The target is the XisI protein from Armatimonadota.

Target sequence: MKTVDELREAIRVVFAEWEKLPRLPSHWNVVGVSDTAHDRYTLNHINYKNDRYDSSLLAHLEIRDGKIWILTDNTEEGVATDLVREGVPKSLIVLGFYIPATREAGEFAVA

Starting binder sequence: MKIVKYSKKLYEALAEAEKSLKEEGESEKILEKFDEMYEKIQKEGLEIKEDETAEEIKELILDYVLN

The two are predicted to dock like this:
């Protein structure tokens, strides 16, 4: 069993792994934004070129009813894979970008 | 083969390739070619083998930029 605080820590660790990727010398970085008051978490790719910024969403996670809901995941490896490696049971992860029928066929929680 | 745009391996490979080019003192023309490749990857992704490592991707990037 994992507490909500343990789920928050798992998200923090996963985001930190992305943020620690070598950026030197680079026009890009990965930035995590964490709102623990509302349990909303985004991982973002930020570019800077010719005095202009742009960003792309890599992942959007929320904690709902004691589970991590992944609403968007554009990463190659998959954020759920990262969370399982950090010790989050698959039963506490919901692949929210799938419809429920698809979630029922998988190894993660339906809801 | 797969097309990859947002991955830890790709980001690591890009950062290490750029670092290598700068440490070797490569010309501005070579560094511009790296920037062009980076922009293409941001738009289209990069086609790699399913099991390529970050080091292998780095070498693909360096080979493209230097040749």
């Amino acid at each position: 069993m994992k507490t909500v605080d343990e789920l928050r820590e798992a998200i923090r660790v996963v985001f930190a792994e992305w943020e620690k990727l070598p950026r030197l010398p680079s026009h890009w970085n990965v930035v995590g934004v964490s709102d623990t008051a509302h349990d909303r978490y985004t991982l973002n790719h930020i570019n800077y070129k010719n005095d202009r910024y742009d960003s792309s969403l890599l992942a959007h996670l929320e904690i709902r009813d004691g589970k991590i809901w992944i609403l968007t995941d554009n990463t190659e490896e998959g954020v759920a894979t990262d969370l399982v490696r950090e010790g989050v049971p698959k039963s506490l992860i919901v692949l929210g970008f799938y419809i429920p029928a698809t979630r029922e066929a998988g190894e993660f929680a339906v809801a | 083969m797969k097309i990859v745009k947002y991955s830890k391996k790709l980001y690591e490979a890009l950062a290490e390739a750029e670092k290598s080019l700068k440490e070797e003192g490569e010309s501005e023309k070579i560094l511009e070619k790296f920037d062009e490749m980076y922009e293409k990857i941001q738009k289209e992704g990069l086609e790699i083998k399913e099991d390529e490592t970050a080091e292998e991707i780095k070498e693909l990037i360096l080979d493209y930029v230097l040749n």

Every structure here is computed, and every change in binding is a prediction rather than a measurement.

What happens when the binder takes E to N at position 18? The predicted effect is neutral, and the starting design remains the running best. In the binder's first helix, E18 only grazes the target's P25, S26 and H27. The shorter, uncharged asparagine settles against target L24, without apparent benefit.

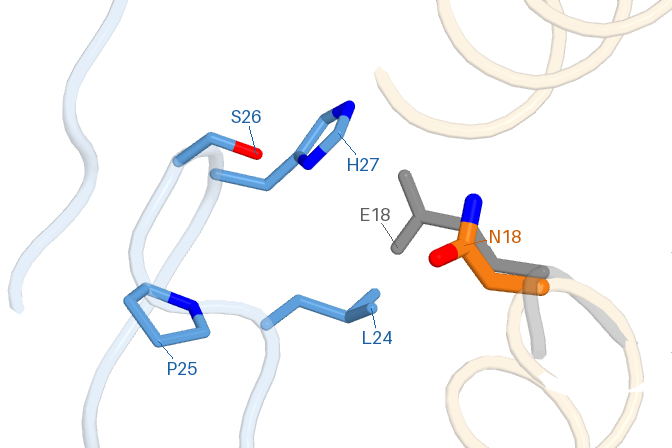
E to N at position 18, with the old side chain gray, the new one orange, and target L24, P25, S26 and H27 blue. These views use one predicted model apiece and draw its polar contacts as dashes; a bond that most other predictions lack is treated as absent in the text.

What about K to R at position 8 together with E to F at position 12? The predicted effect is positive, and both substitutions enter the running best. In the first helix, R8 keeps the lysine's salt bridge to target D82 and its contact with W18 and L21. It loses the bridge to E17 but gains contact and a backbone hydrogen bond with E77. F12 lies against target P22, which the glutamate hardly reached, and aromatic rings generally suit proline. This step cannot divide the credit.

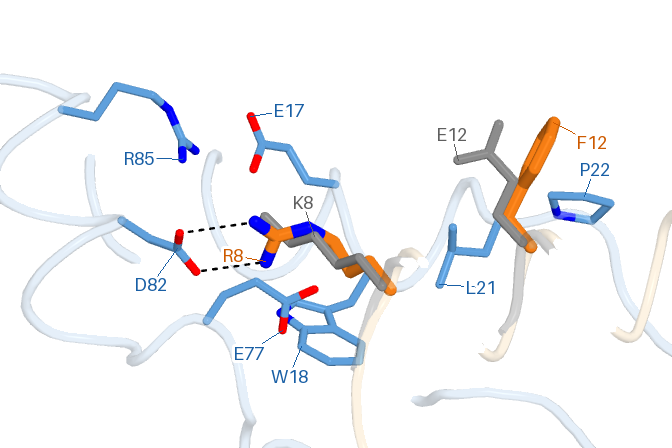
K to R at position 8 and E to F at position 12, with target E17, W18, L21, P22, E77, D82 and R85.

How does D to K at position 35 fare? Here the predicted effect is negative. D35, in the binder's second helix, hydrogen bonds to target H27, whereas lysine merely brushes it. The lost bond may contribute, and the aspartate stays.

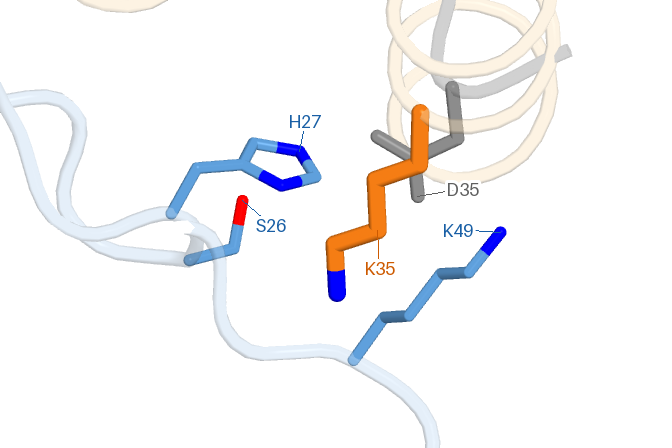
D to K at position 35, with target S26, H27 and K49.

Does K to R at position 9 make a difference? It has a positive predicted effect and joins the running best. The lysine only skims target E77, but arginine's broad charged tip forms a salt bridge with E76, a likely source of the gain. Binder S7 also gains a hydrogen bond to E76, and binder Y6 and Y38 recover contacts with target H45.

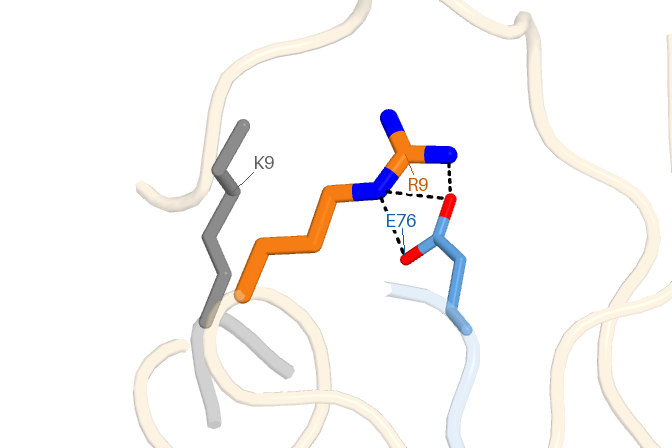
K to R at position 9, with target E76.

Suppose we combine F to W at position 12 with D to R at position 35? The predicted effect is negligible, so neither is kept. Tryptophan rests on target P22 as phenylalanine does, while arginine gives up the hydrogen bond to target H27. Either that bond is not always decisive, or the other substitution offsets its loss.

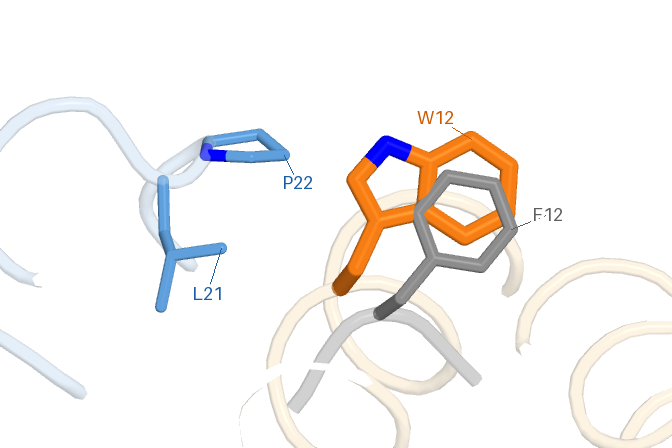
F to W at position 12, with target L21 and P22.

What does V to P at position 4 do? Its predicted effect is negative, and valine stays. Both residues touch target E76, but with proline the binder's K2 loses its salt bridge there, and binder Q42 leaves target H45. Proline restricts the backbone and may distort this strand.

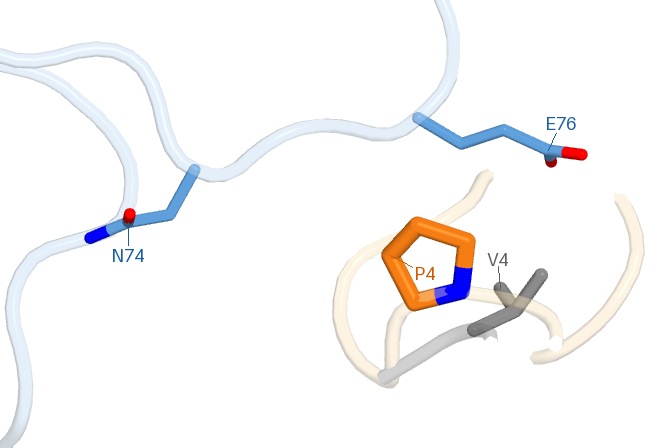
V to P at position 4, with target N74 and E76.

And L to I at position 14 with E to W at position 18? The predicted effect is about nil, and the running best stands. Isoleucine, like leucine, makes only glancing contact. Tryptophan extends position 18's reach from target L24 to H27, but binder Y11 loses its hydrogen bond to target H45, and binder F34 leaves L24. Gains and losses may cancel.

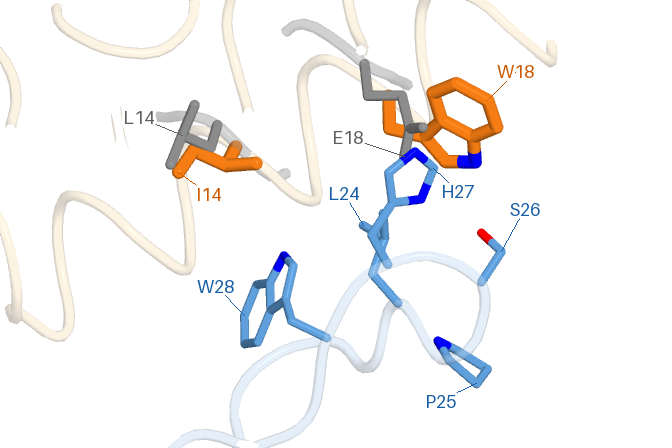
L to I at position 14 and E to W at position 18, with target L24, P25, S26, H27 and W28.

What follows from A to V at position 15 and E to N at position 24? The predicted effect is strongly positive, and both are carried forward. Alanine meets only target P22, while the bulkier valine also reaches R23, L24 and W28. Binder L14 now rests on W28, and binder Y38 bonds to the backbone of target H27. Position 24 has no lasting target contact either way, so better nonpolar filling is a plausible explanation, though the valine is not tested alone.

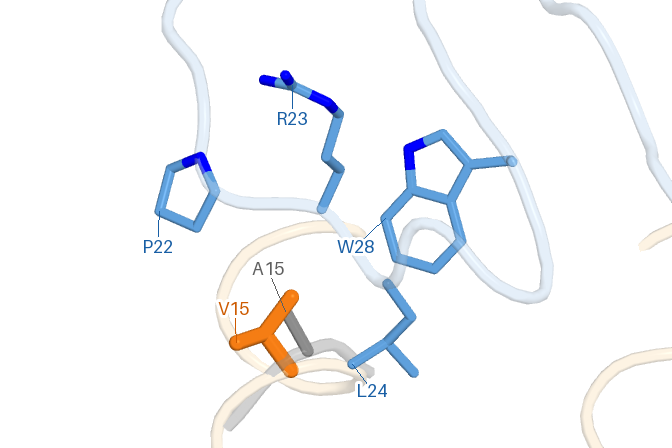
A to V at position 15, with target P22, R23, L24 and W28.

Now what of V to K at position 4 with Y to P at position 11? A large negative effect is predicted, and both are dropped. The binder can no longer be placed reliably, so the new contacts are unknown. In the running best, V4 touches target E76, and Y11 nestles among target W18, L21, W28, V30 and H45, hydrogen bonding to the histidine. Proline removes that ring and tends to break helices, although the lysine may share the blame.

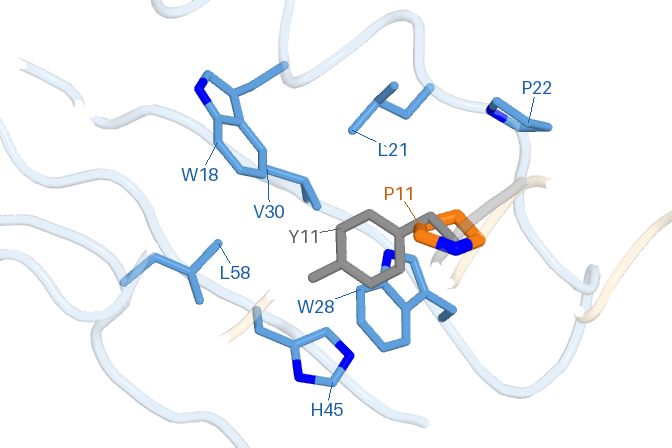
Y to P at position 11, with target W18, L21, P22, W28, V30, H45 and L58.

Where do Y to E at position 11 and L to A at position 14 lead? They lead to a strongly negative predicted effect, and are not kept. Glutamate hydrogen bonds to target N29, but of the tyrosine's partners it retains only L21. Binder positions 14 and 15 both lose target W28. A charge probably suits this largely nonpolar pocket poorly, but the smaller alanine could matter too.

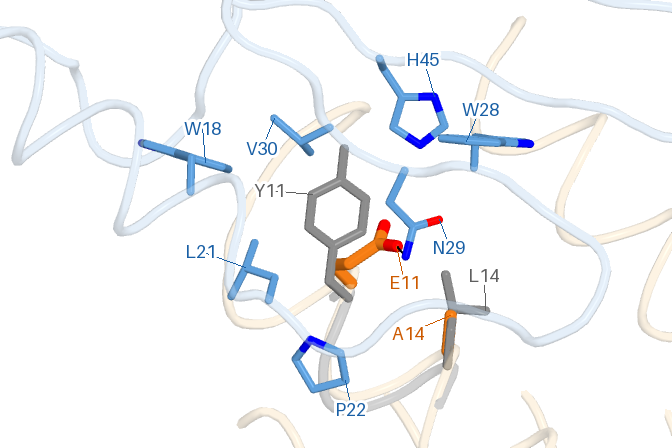
Y to E at position 11 and L to A at position 14, with target W18, L21, P22, W28, N29, V30 and H45.

What if we pair S to V at position 7 with Y to G at position 38? The predicted effect is sharply negative, and the pair is discarded. No trustworthy bound arrangement emerges. Valine lacks the hydroxyl with which S7 can bond to target E76. Glycine, a poor helix former, removes a ring that lies against target H27 and W28, along with hydrogen bonds to H45 and N47. Either loss could be responsible.

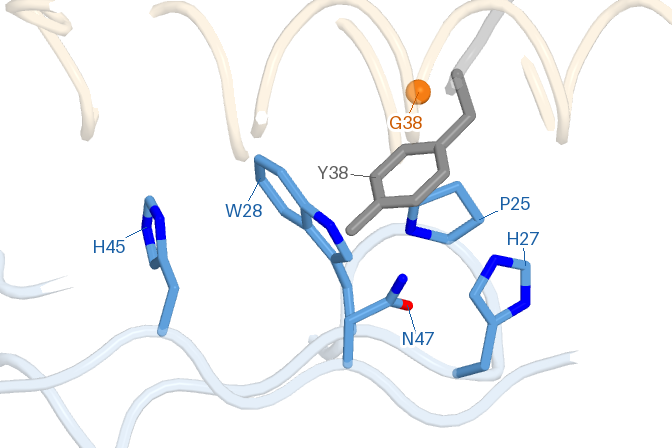
Y to G at position 38, with target P25, H27, W28, H45 and N47.

How much does K to E at position 2 matter? Its predicted effect is close to none, and lysine is retained. A salt bridge to target E76 gives way to neighboring negative charges, so the contacts do not explain the result. Perhaps water screens charges this near the chain's end.

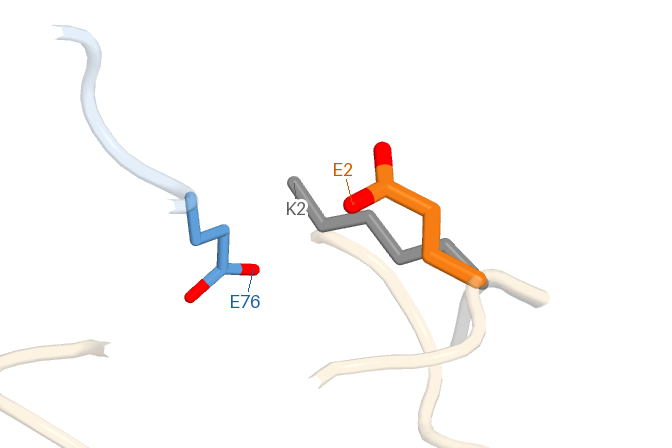
K to E at position 2, with target E76.

And R to M at position 9? This time the predicted effect is strongly negative, so arginine stays. Uncharged methionine forfeits the salt bridge to target E76 and scarcely reaches E77. Binder S7 and Y11 also lose hydrogen bonds. Since neither lysine nor methionine makes the bridge, arginine's advantage probably lies there.

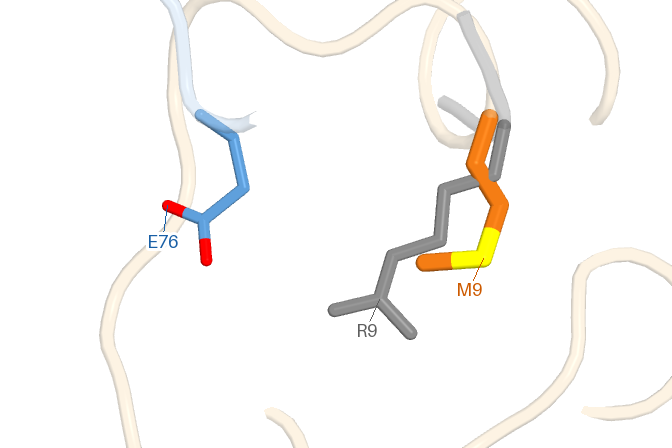
R to M at position 9, with target E76.

What comes of Y to F at position 6 with F to S at position 12? The predicted effect is negative by a wide margin, and neither survives. In the binder's loop, F6 still sits against target H45, S56 and L58 and adds N74, but cannot hydrogen bond to S56 without the hydroxyl. Serine at position 12 abandons target L21 and P22. We cannot tell which loss costs more.

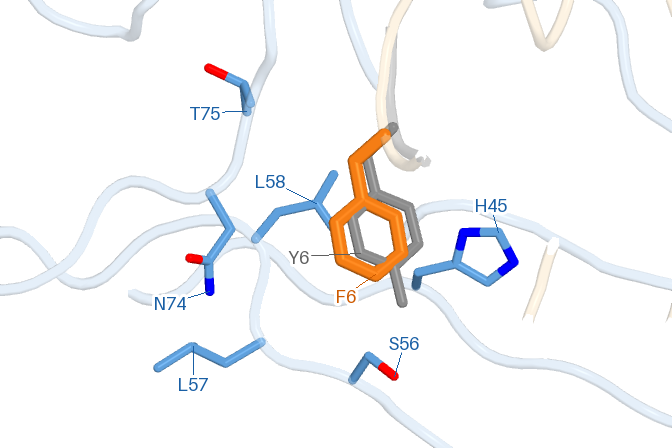
Y to F at position 6, with target H45, S56, L57, L58, N74 and T75.

What happens if we go back, with R to K at position 8? The predicted effect is large and negative, leaving arginine in place. Lysine keeps the same target partners, including the D82 salt bridge, and only binder Y38's bond to the target H27 backbone disappears. The contacts hardly explain so large a drop, but this isolated reversal suggests that arginine contributed to the earlier paired gain.

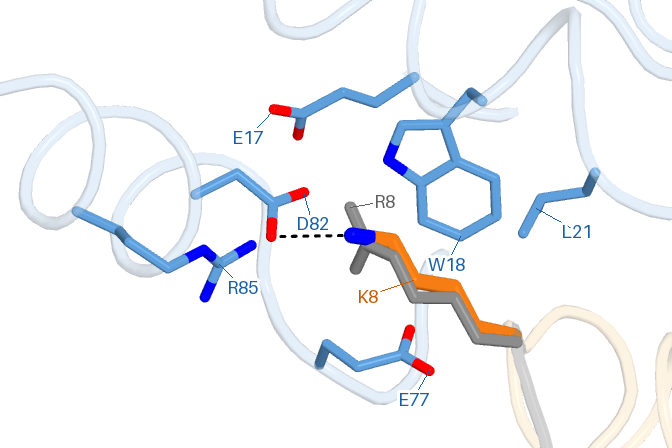
R to K at position 8, with target E17, W18, L21, E77, D82 and R85.

How about R to F at position 8? Again the predicted effect is strongly negative, and the running best holds. The ring touches target E17, W18, L21 and E77 but cannot bridge to D82, and binder Y11 loses target H45. Because lysine also does poorly, charge alone seems insufficient, and arginine's shape may matter too.

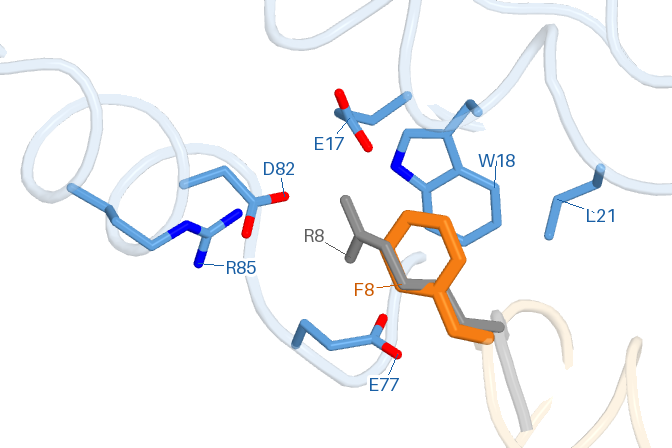
R to F at position 8, with target E17, W18, L21, E77, D82 and R85.

What does Y to M at position 6 bring? It brings a heavily negative predicted effect and is set aside. Methionine keeps the backbone hydrogen bond with target E76 and touches W18, H45 and L58, but loses S56. Binder Y11 shifts from target W18 and W28 toward P22. Both replacements tried here lack the bond to S56, which suggests that tyrosine's hydroxyl helps seat the binder.

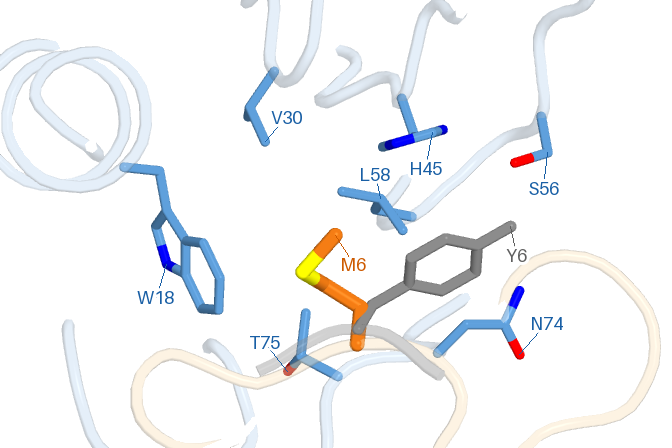
Y to M at position 6, with target W18, V30, H45, S56, L58, N74 and T75.

And what of S to G at position 7 with E to R at position 39? The predicted effect is negative, and neither is adopted. Glycine loses the hydrogen bond to target E76. In the second helix, arginine replaces a salt bridge to target K49 with a pairing of like charges. Both changes look unfavorable, and this step does not separate them.

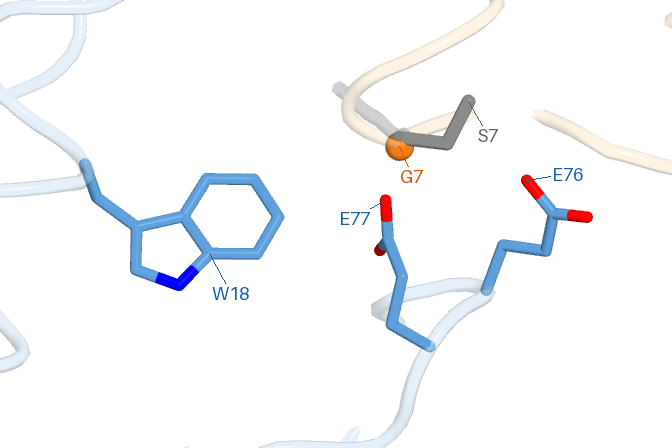
S to G at position 7, with target W18, E76 and E77.

The best design overall therefore carries K to R at positions 8 and 9, E to F at position 12, A to V at position 15 and E to N at position 24. Its modelled interface is confident, and its predicted binding is far better than the start's.

Final binder sequence: MKIVKYSRRLYFALVEAEKSLKENGESEKILEKFDEMYEKIQKEGLEIKEDETAEEIKELILDYVLN

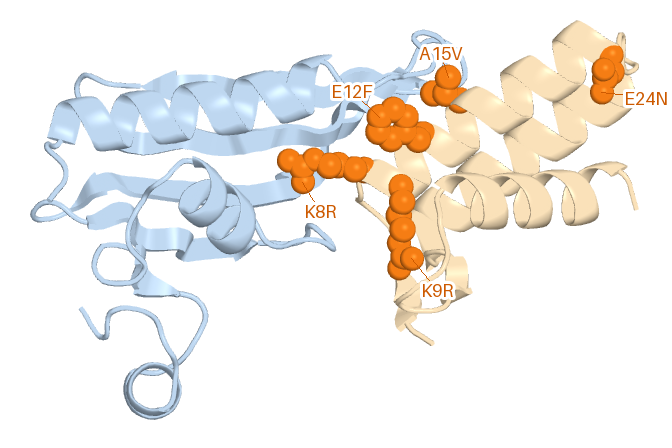
The final complex, with the target pale blue, the binder pale orange, and side chains that differ from the start as orange spheres.

So what does this target want? The predictions favor arginine at binder positions 8 and 9, facing target D82 and E76, and tyrosine at position 6, bonding to target S56. With less certainty, since the evidence comes from paired substitutions, they favor tyrosines at 11 and 38 around target W28 and H45, an aromatic ring at 12 and valine at 15 against target P22, serine at 7 beside target E76, and glutamate at 39 opposite target K49. Binder positions 2 and 18 appear more tolerant. The predictions argue against proline at 4, lysine at 35, replacing either arginine even with lysine, and stripping the interface of its aromatic rings.